Reading a minibinder's interface with a bacterial endonuclease

The starting design is an 82-residue minibinder that lays three strands and a helix against an endonuclease from Gammaproteobacteria. Every structure and binding outcome here is a computed prediction, not a measurement.

Target: MNWSVYIIIASDHSLYTGITTDICRRWKQHSDGKGGARYFRGRKPTWLAYFEPGHDRSTASRREAEIKKWPKQKKQALLQSDSNQVSQLNGLLPTAT

Starting design: QRDRARLYRRRYGDSSYFFIRLKQDGRTYRLAFFVEASEISSPAARRRVTARFARFLRRRIPNLSPRLLRRVLRRFRRVLRQ

The predicted pose of the binder on its target:
């Protein structure tokens, strides 16, 4: 119940999809390069653009896998959909300068 | 503690991300809005994407001030023409 699916816009304009139980900790891991995904070794996380809470581990994993198969345009459309709950975070996360 | 909004455009290939930092009633919102090149190719397209942007903000920001929305939309329209 405390798993979330998220999408980060990276410095090269690519979209990174992940899951986490703690978005603030995960963002810090990716941003600091300490414990973050290898994806961010050659590019910076610039903006947390998508947040979909209310999952358990199983449903989050399936949703993550589903989104990862989508073409980039479909992922970009997801950012604008009603499923995006990123506004719940109230700017708690820093963004790239 | 004043209400405010800032909007930045970043072009990426054929598209743009608009990043919005908005503060209202002590709460801060950080939102990203995506625009395709085709959505800015004509005055009619720009009117449609502006309407879509307004709906996007209203859906994500509770009780969004009409004054603040008008400010953000004015800036959005200006930036789309650049």
């Amino acid at each position: 119940m405390n798993w979330s699916v998220y999408i980060i816009i990276a410095s090269d304009h690519s979209l990174y999809t992940g899951i986490t139980t703690d978005i603030c900790r995960r963002w810090k891991q990716h941003s600091d390069g300490k414990g973050g995904a290898r994806y961010f070794r050659g590019r910076k996380p610039t903006w947390l653009a998508y947040f979909e809470p209310g999952h358990d581990r199983s449903t989050a994993s399936r949703r993550e896998a589903e989104i990862k198969k989508w073409p980039k345009q479909k992922k970009q459309a997801l950012l604008q959909s009603d499923s995006n709950q990123v506004s719940q975070l109230n700017g708690l996360l820093p963004t790239a300068t | 503690q004043r209400d405010r909004a800032r909007l930045y455009r970043r072009r990426y290939g054929d598209s743009s991300y608009f990043f919005i930092r908005l503060k209202q009633d002590g709460r801060t919102y950080r939102l990203a809005f995506f625009v395709e090149a085709s959505e800015i190719s004509s005055p009619a397209a720009r009117r449609r994407v502006t309407a879509r942007f307004a709906r996007f903000l209203r859906r994500r920001i509770p009780n969004l001030s009409p004054r603040l929305l008008r400010r953000v939309l004015r800036r959005f329209r200006r930036v789309l023409r650049q």

The binder's first two strands meet target Ile9, His13, Trp47 and Gln76. Its third strand runs past the target helices bearing Gln76, Gln80 and Ser87 and the loop around Asn90, while its second helix covers the target from Gln80 to Ser87. Each mutant is made from, and compared with, the best design so far.

1. Would ordering F33M give you a better binder? No, it is predicted to be far worse. Phe33, on the binder's third strand, rests against target Gln80, and with methionine no reliable complex emerges. A flat, rigid ring probably supports the glutamine better than a flexible chain does.

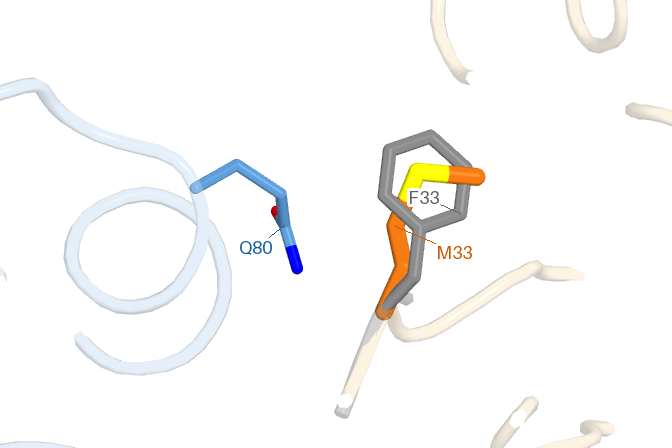
F33M beside target Gln80, with the old side chain gray, the new one orange and target residues blue. In every panel, a dashed line is a polar contact in that particular model; the text goes by what most predictions agree on, which may be fewer bonds.

2. Does binding rise after A32L? No, predicted binding falls sharply. Binder Ala32, also on the third strand, only grazes target Ile9, Trp47 and Ala49. That might look like a space to fill, but leucine leaves the binder without a convincing placement, suggesting there is little room.

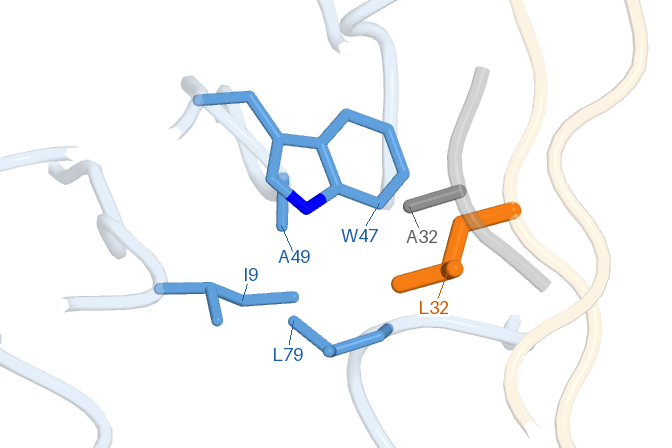
A32L with target Ile9, Trp47, Ala49 and Leu79.

3. Does R60Y make the binder stick better? No, it makes modelled binding much worse. From the binder's second helix, Arg60 hydrogen-bonds to the backbone of target Gln80 and Ser81, and its own backbone bonds to target Ser87. The mutant has no dependable fit, perhaps because a stiff ring is awkward in this polar corner.

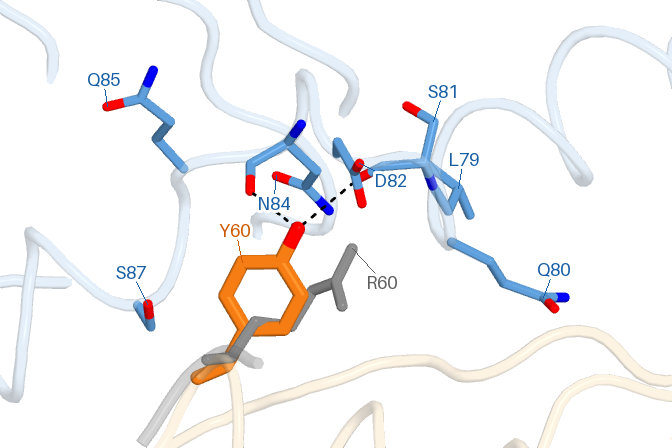
R60Y near target Gln80, Ser81, Asp82 and Ser87.

4. True or false: the F19N mutant binds less tightly? True, and by a large predicted margin. Phe19, on the binder's second strand, lies against target Ile9 and Trp47. Small, polar asparagine is presumably a poor cover for this greasy patch, and the binder's position becomes uncertain.

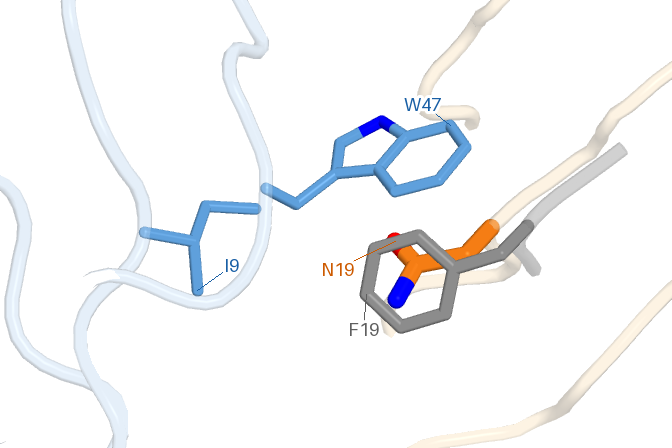
F19N facing target Ile9 and Trp47.

5. With R27K, would the binder hold on more firmly? No, it is expected to hold about as firmly as before. Arg27, on the binder's third strand, leans on target Asn90 and hydrogen-bonds to it. Lysine keeps the packing without the bond, so that bond seems dispensable. The swap is not kept.

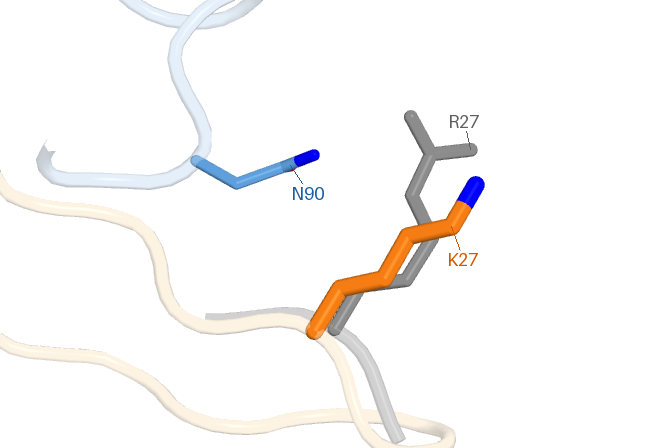
R27K next to target Asn90.

6. Would A32W give you a better binder? No, a far worse one in the prediction. Tryptophan replaces the methyl group that brushes target Ile9, Trp47 and Ala49, and no trustworthy complex forms. As with leucine, the bulk probably keeps the binder's strand from lying close.

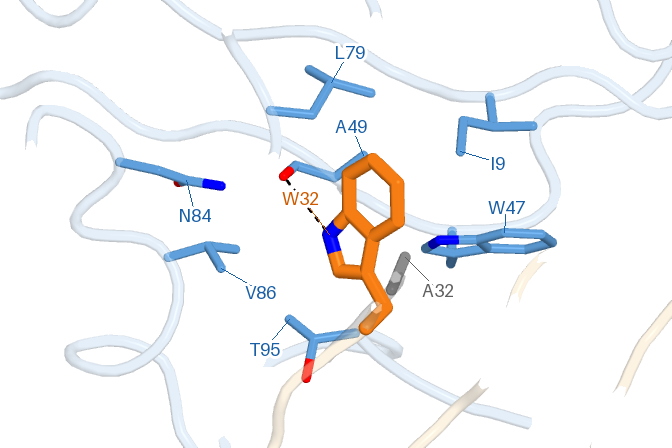
A32W amid target Ile9, Trp47, Ala49, Leu79 and Val86.

7. Does binding rise after Y8R? Yes, it is predicted to rise. Tyr8, on the binder's first strand, has no lasting contact with the target, and arginine just brushes target Thr97. Binder Tyr12 also comes to rest on target Lys72. The benefit may be indirect, since the new arginine's own contact explains little. Y8R is carried forward.

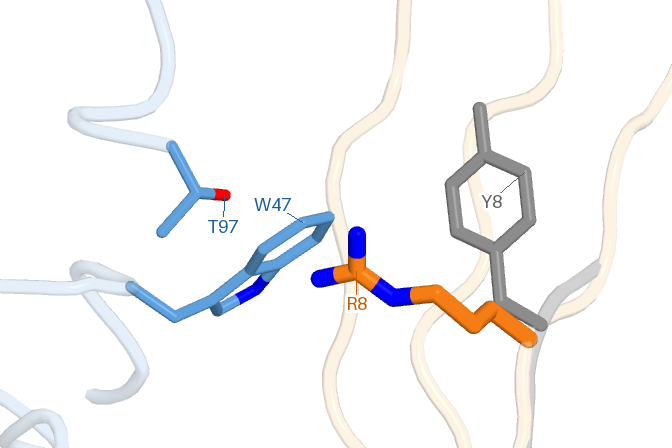
Y8R with target Trp47 and Thr97.

8. Does Y17L help the binder stick? No, computed binding is much worse. Tyr17, on the binder's second strand, packs against target Ile9 and Gln76 and hydrogen-bonds to the latter. Leucine has neither the ring nor the hydroxyl, which may be why the mutant finds no secure placement.

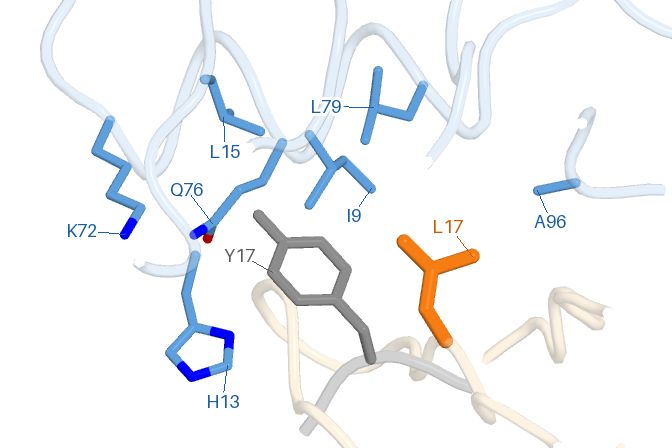
Y17L among target Ile9, His13, Lys72 and Gln76.

9. True or false: Y17R loosens the binder's grip? True, binding is predicted to weaken. Arginine trades tyrosine's contacts with target Ile9 and Gln76 for packing on target His13 and a bond to its backbone, while binder Phe34 gains contact with target Leu79. The lost contacts probably matter, and bringing a positive charge near target Lys72 may add to the cost.

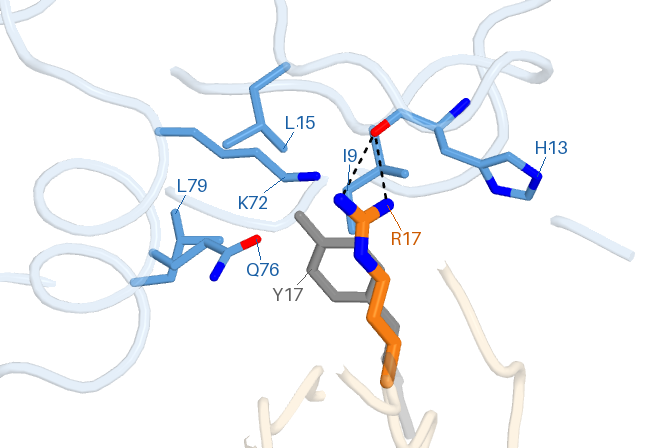
Y17R with target Ile9, His13, Lys72 and Gln76.

10. With F19I, would the hold be firmer? No, the modelled hold is far weaker. Isoleucine is hydrophobic, yet it yields no credible complex in place of the ring that covers target Ile9 and Trp47. Greasiness alone appears insufficient without phenylalanine's broad, flat face.

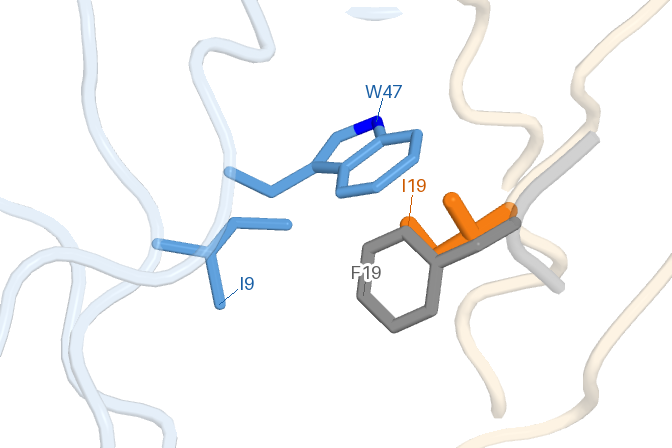
F19I opposite target Ile9 and Trp47.

11. Would ordering R27L get you a better binder? No, a worse one is predicted. Leucine still touches target Asn90, and binder Tyr29 joins it, but the backbone of binder Thr28 loses its hydrogen bond to that residue. Since lysine was tolerated, this position seems to suit a long, flexible, charged side chain.

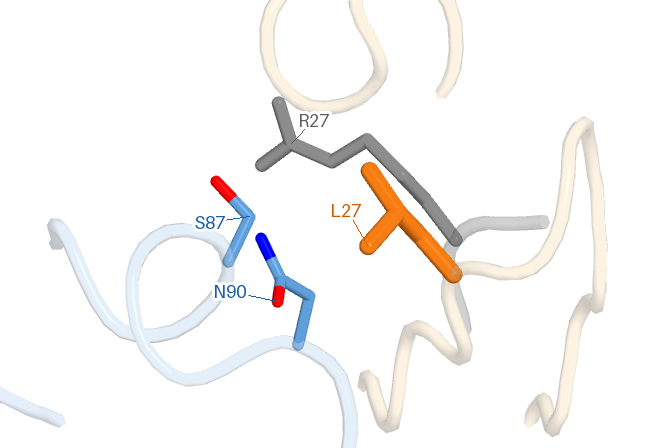
R27L near target Ser87 and Asn90.

12. Does binding rise after L31I? No, it falls in the model. Leu31, on the binder's third strand, lightly touches target Trp47, Val86 and Ser87, whereas isoleucine grazes only Trp47. A new salt bridge from binder Arg60 to target Asp82 does not compensate. Branching closer to the backbone may fit less well here.

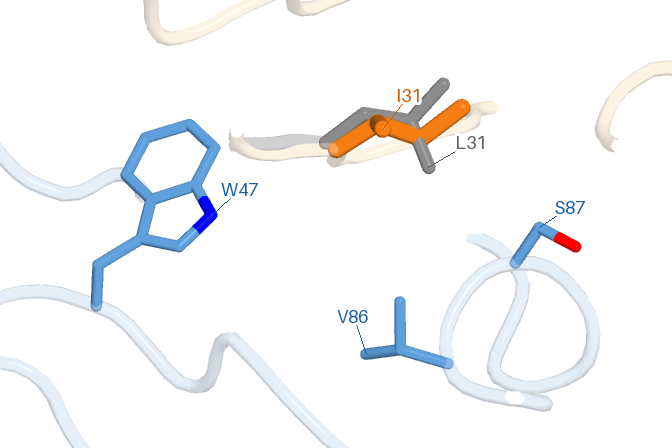
L31I with target Trp47, Val86 and Ser87.

13. Does F56L make the binder stick better? No, predicted binding becomes much worse. Phe56, on the binder's second helix, presses on target Gln80, and the leucine mutant cannot be placed with confidence. Together with F33M, this suggests that the glutamine favors aromatic neighbors.

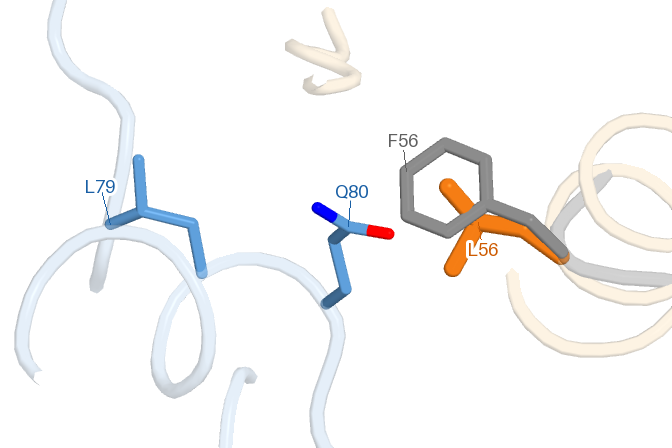
F56L beside target Leu79 and Gln80.

14. True or false: the Y12D mutant binds less tightly? False; it is predicted to bind more tightly. Tyr12, on the binder's first strand, packs on target His13 and Lys72 and hydrogen-bonds to the lysine. Aspartate keeps the His13 contact and forms a salt bridge with Lys72, a charge pairing that likely explains the gain. Y12D joins Y8R in the best design so far.

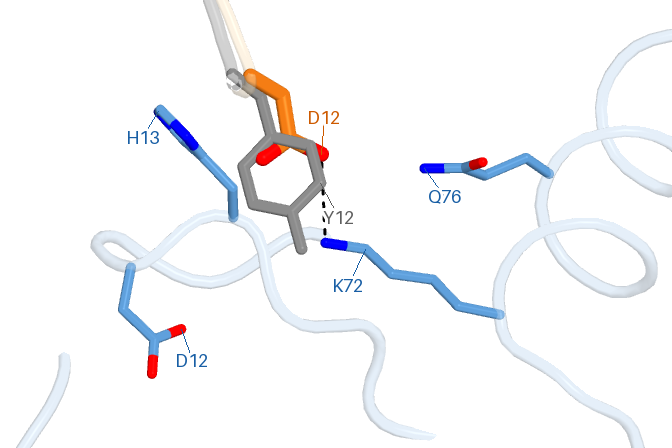
Y12D on the binder, with the target's Asp12, His13, Lys72 and Gln76.

15. With L31W, would the binder hold more firmly? No, less firmly, by the prediction. Tryptophan rests on target Ser87, as leucine does in the best design so far, but its neighbors suffer. Binder Thr28 and Arg30 lose hydrogen bonds to the backbone of target Gly91 and Leu93, respectively, and binder Tyr29 leaves Ser87. The large ring may nudge the strand away.

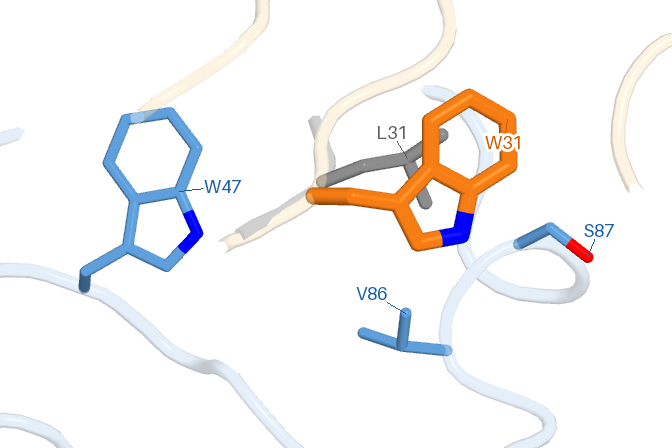
W replacing L at binder position 31 (L31W), near target Trp47, Val86 and Ser87.

16. Would R10S give you a better binder? Yes, it is predicted to be better. Arg10, on the binder's first strand, only skims target His13 and Thr97, while serine hydrogen-bonds to His13. Binder Tyr17 also gains packing on His13, and binder Arg60 on target Ser87. A short polar side chain apparently lets the surfaces settle together. R10S is kept.

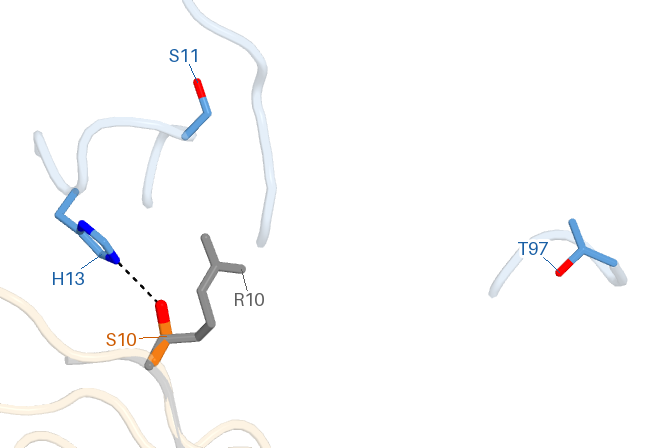
R10S with target Ser11, His13 and Thr97.

17. Does binding rise after F19R? No, computed binding drops steeply. Arginine stays on target Trp47 but gives up Ile9. Binder Ser10 loses its bond to target His13, and binder Tyr17 lets go of target Gln76. New contacts from binder Tyr17, Leu31 and Phe34 do not make up for it. Again, phenylalanine's coverage of both hydrophobic residues seems to count.

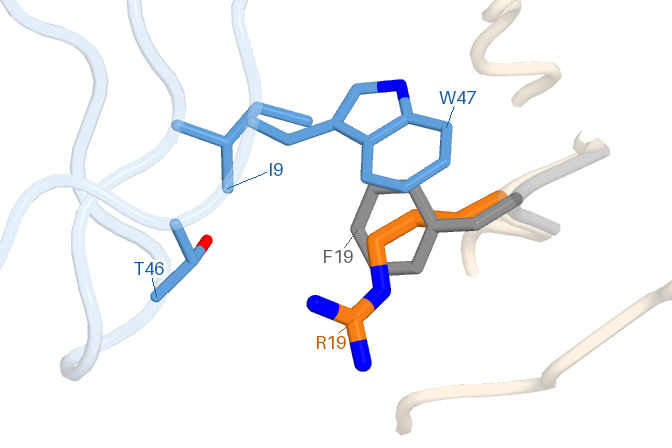
F19R against target Ile9, Thr46 and Trp47.

18. Does R60E improve how the binder sticks? No, predicted binding stays roughly where it was. Glutamate hydrogen-bonds to target Ser87 but drops arginine's bonds to the backbone of target Gln80 and Ser81. Binder Arg59 picks up the Gln80 bond, possibly offsetting the loss, while binder Ala32 slips off target Ala49. Given the tyrosine result, flexibility and polarity may matter more here than the sign of the charge. The swap is not kept.

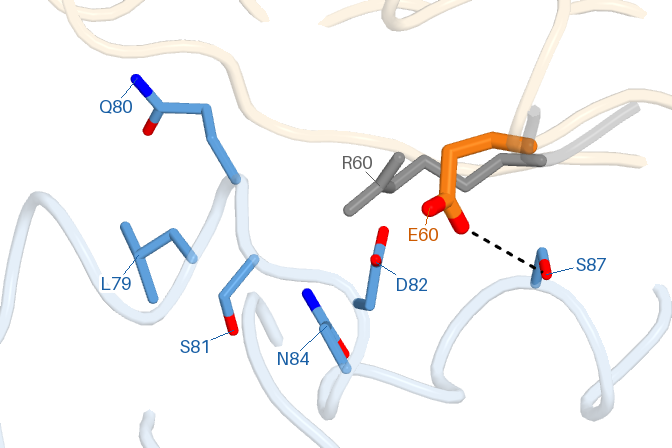
R60E near target Gln80, Ser81, Asp82 and Ser87.

The best design overall is Y8R+R10S+Y12D, with all three swaps on the first strand. It is predicted to bind far better than the start, through a confidently modelled interface.

Final design: QRDRARLRRSRDGDSSYFFIRLKQDGRTYRLAFFVEASEISSPAARRRVTARFARFLRRRIPNLSPRLLRRVLRRFRRVLRQ

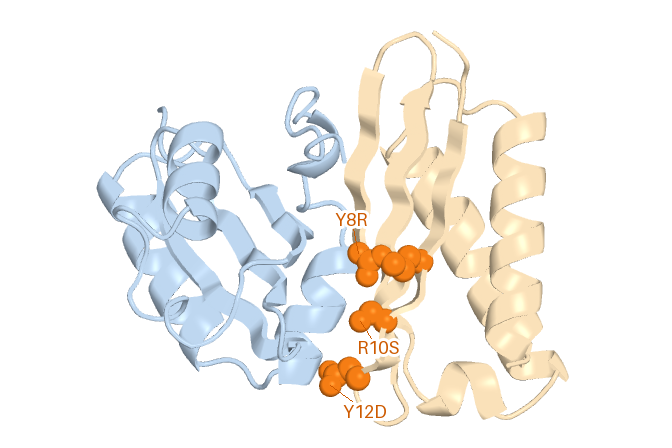
The final complex, with the target pale blue, the binder pale orange and the side chains that differ from the start as orange spheres.

What does this target want? The predictions favor an aromatic core on the binder: Phe19 over target Ile9 and Trp47, Tyr17 reaching target Ile9 and Gln76, and Phe33 and Phe56 against target Gln80. Between them, binder position 32 does best as a small alanine and position 31 as leucine. At the edge, they favor binder Asp12 paired with target Lys72, Ser10 bonded to target His13, and Arg8, whose role is less clear. Binder position 27 accepts arginine or lysine, and position 60 arginine or glutamate. The predictions argue against replacing the core rings, adding bulk at binder positions 31 or 32, putting leucine at 27 or tyrosine at 60, and placing positive charge beside target Lys72.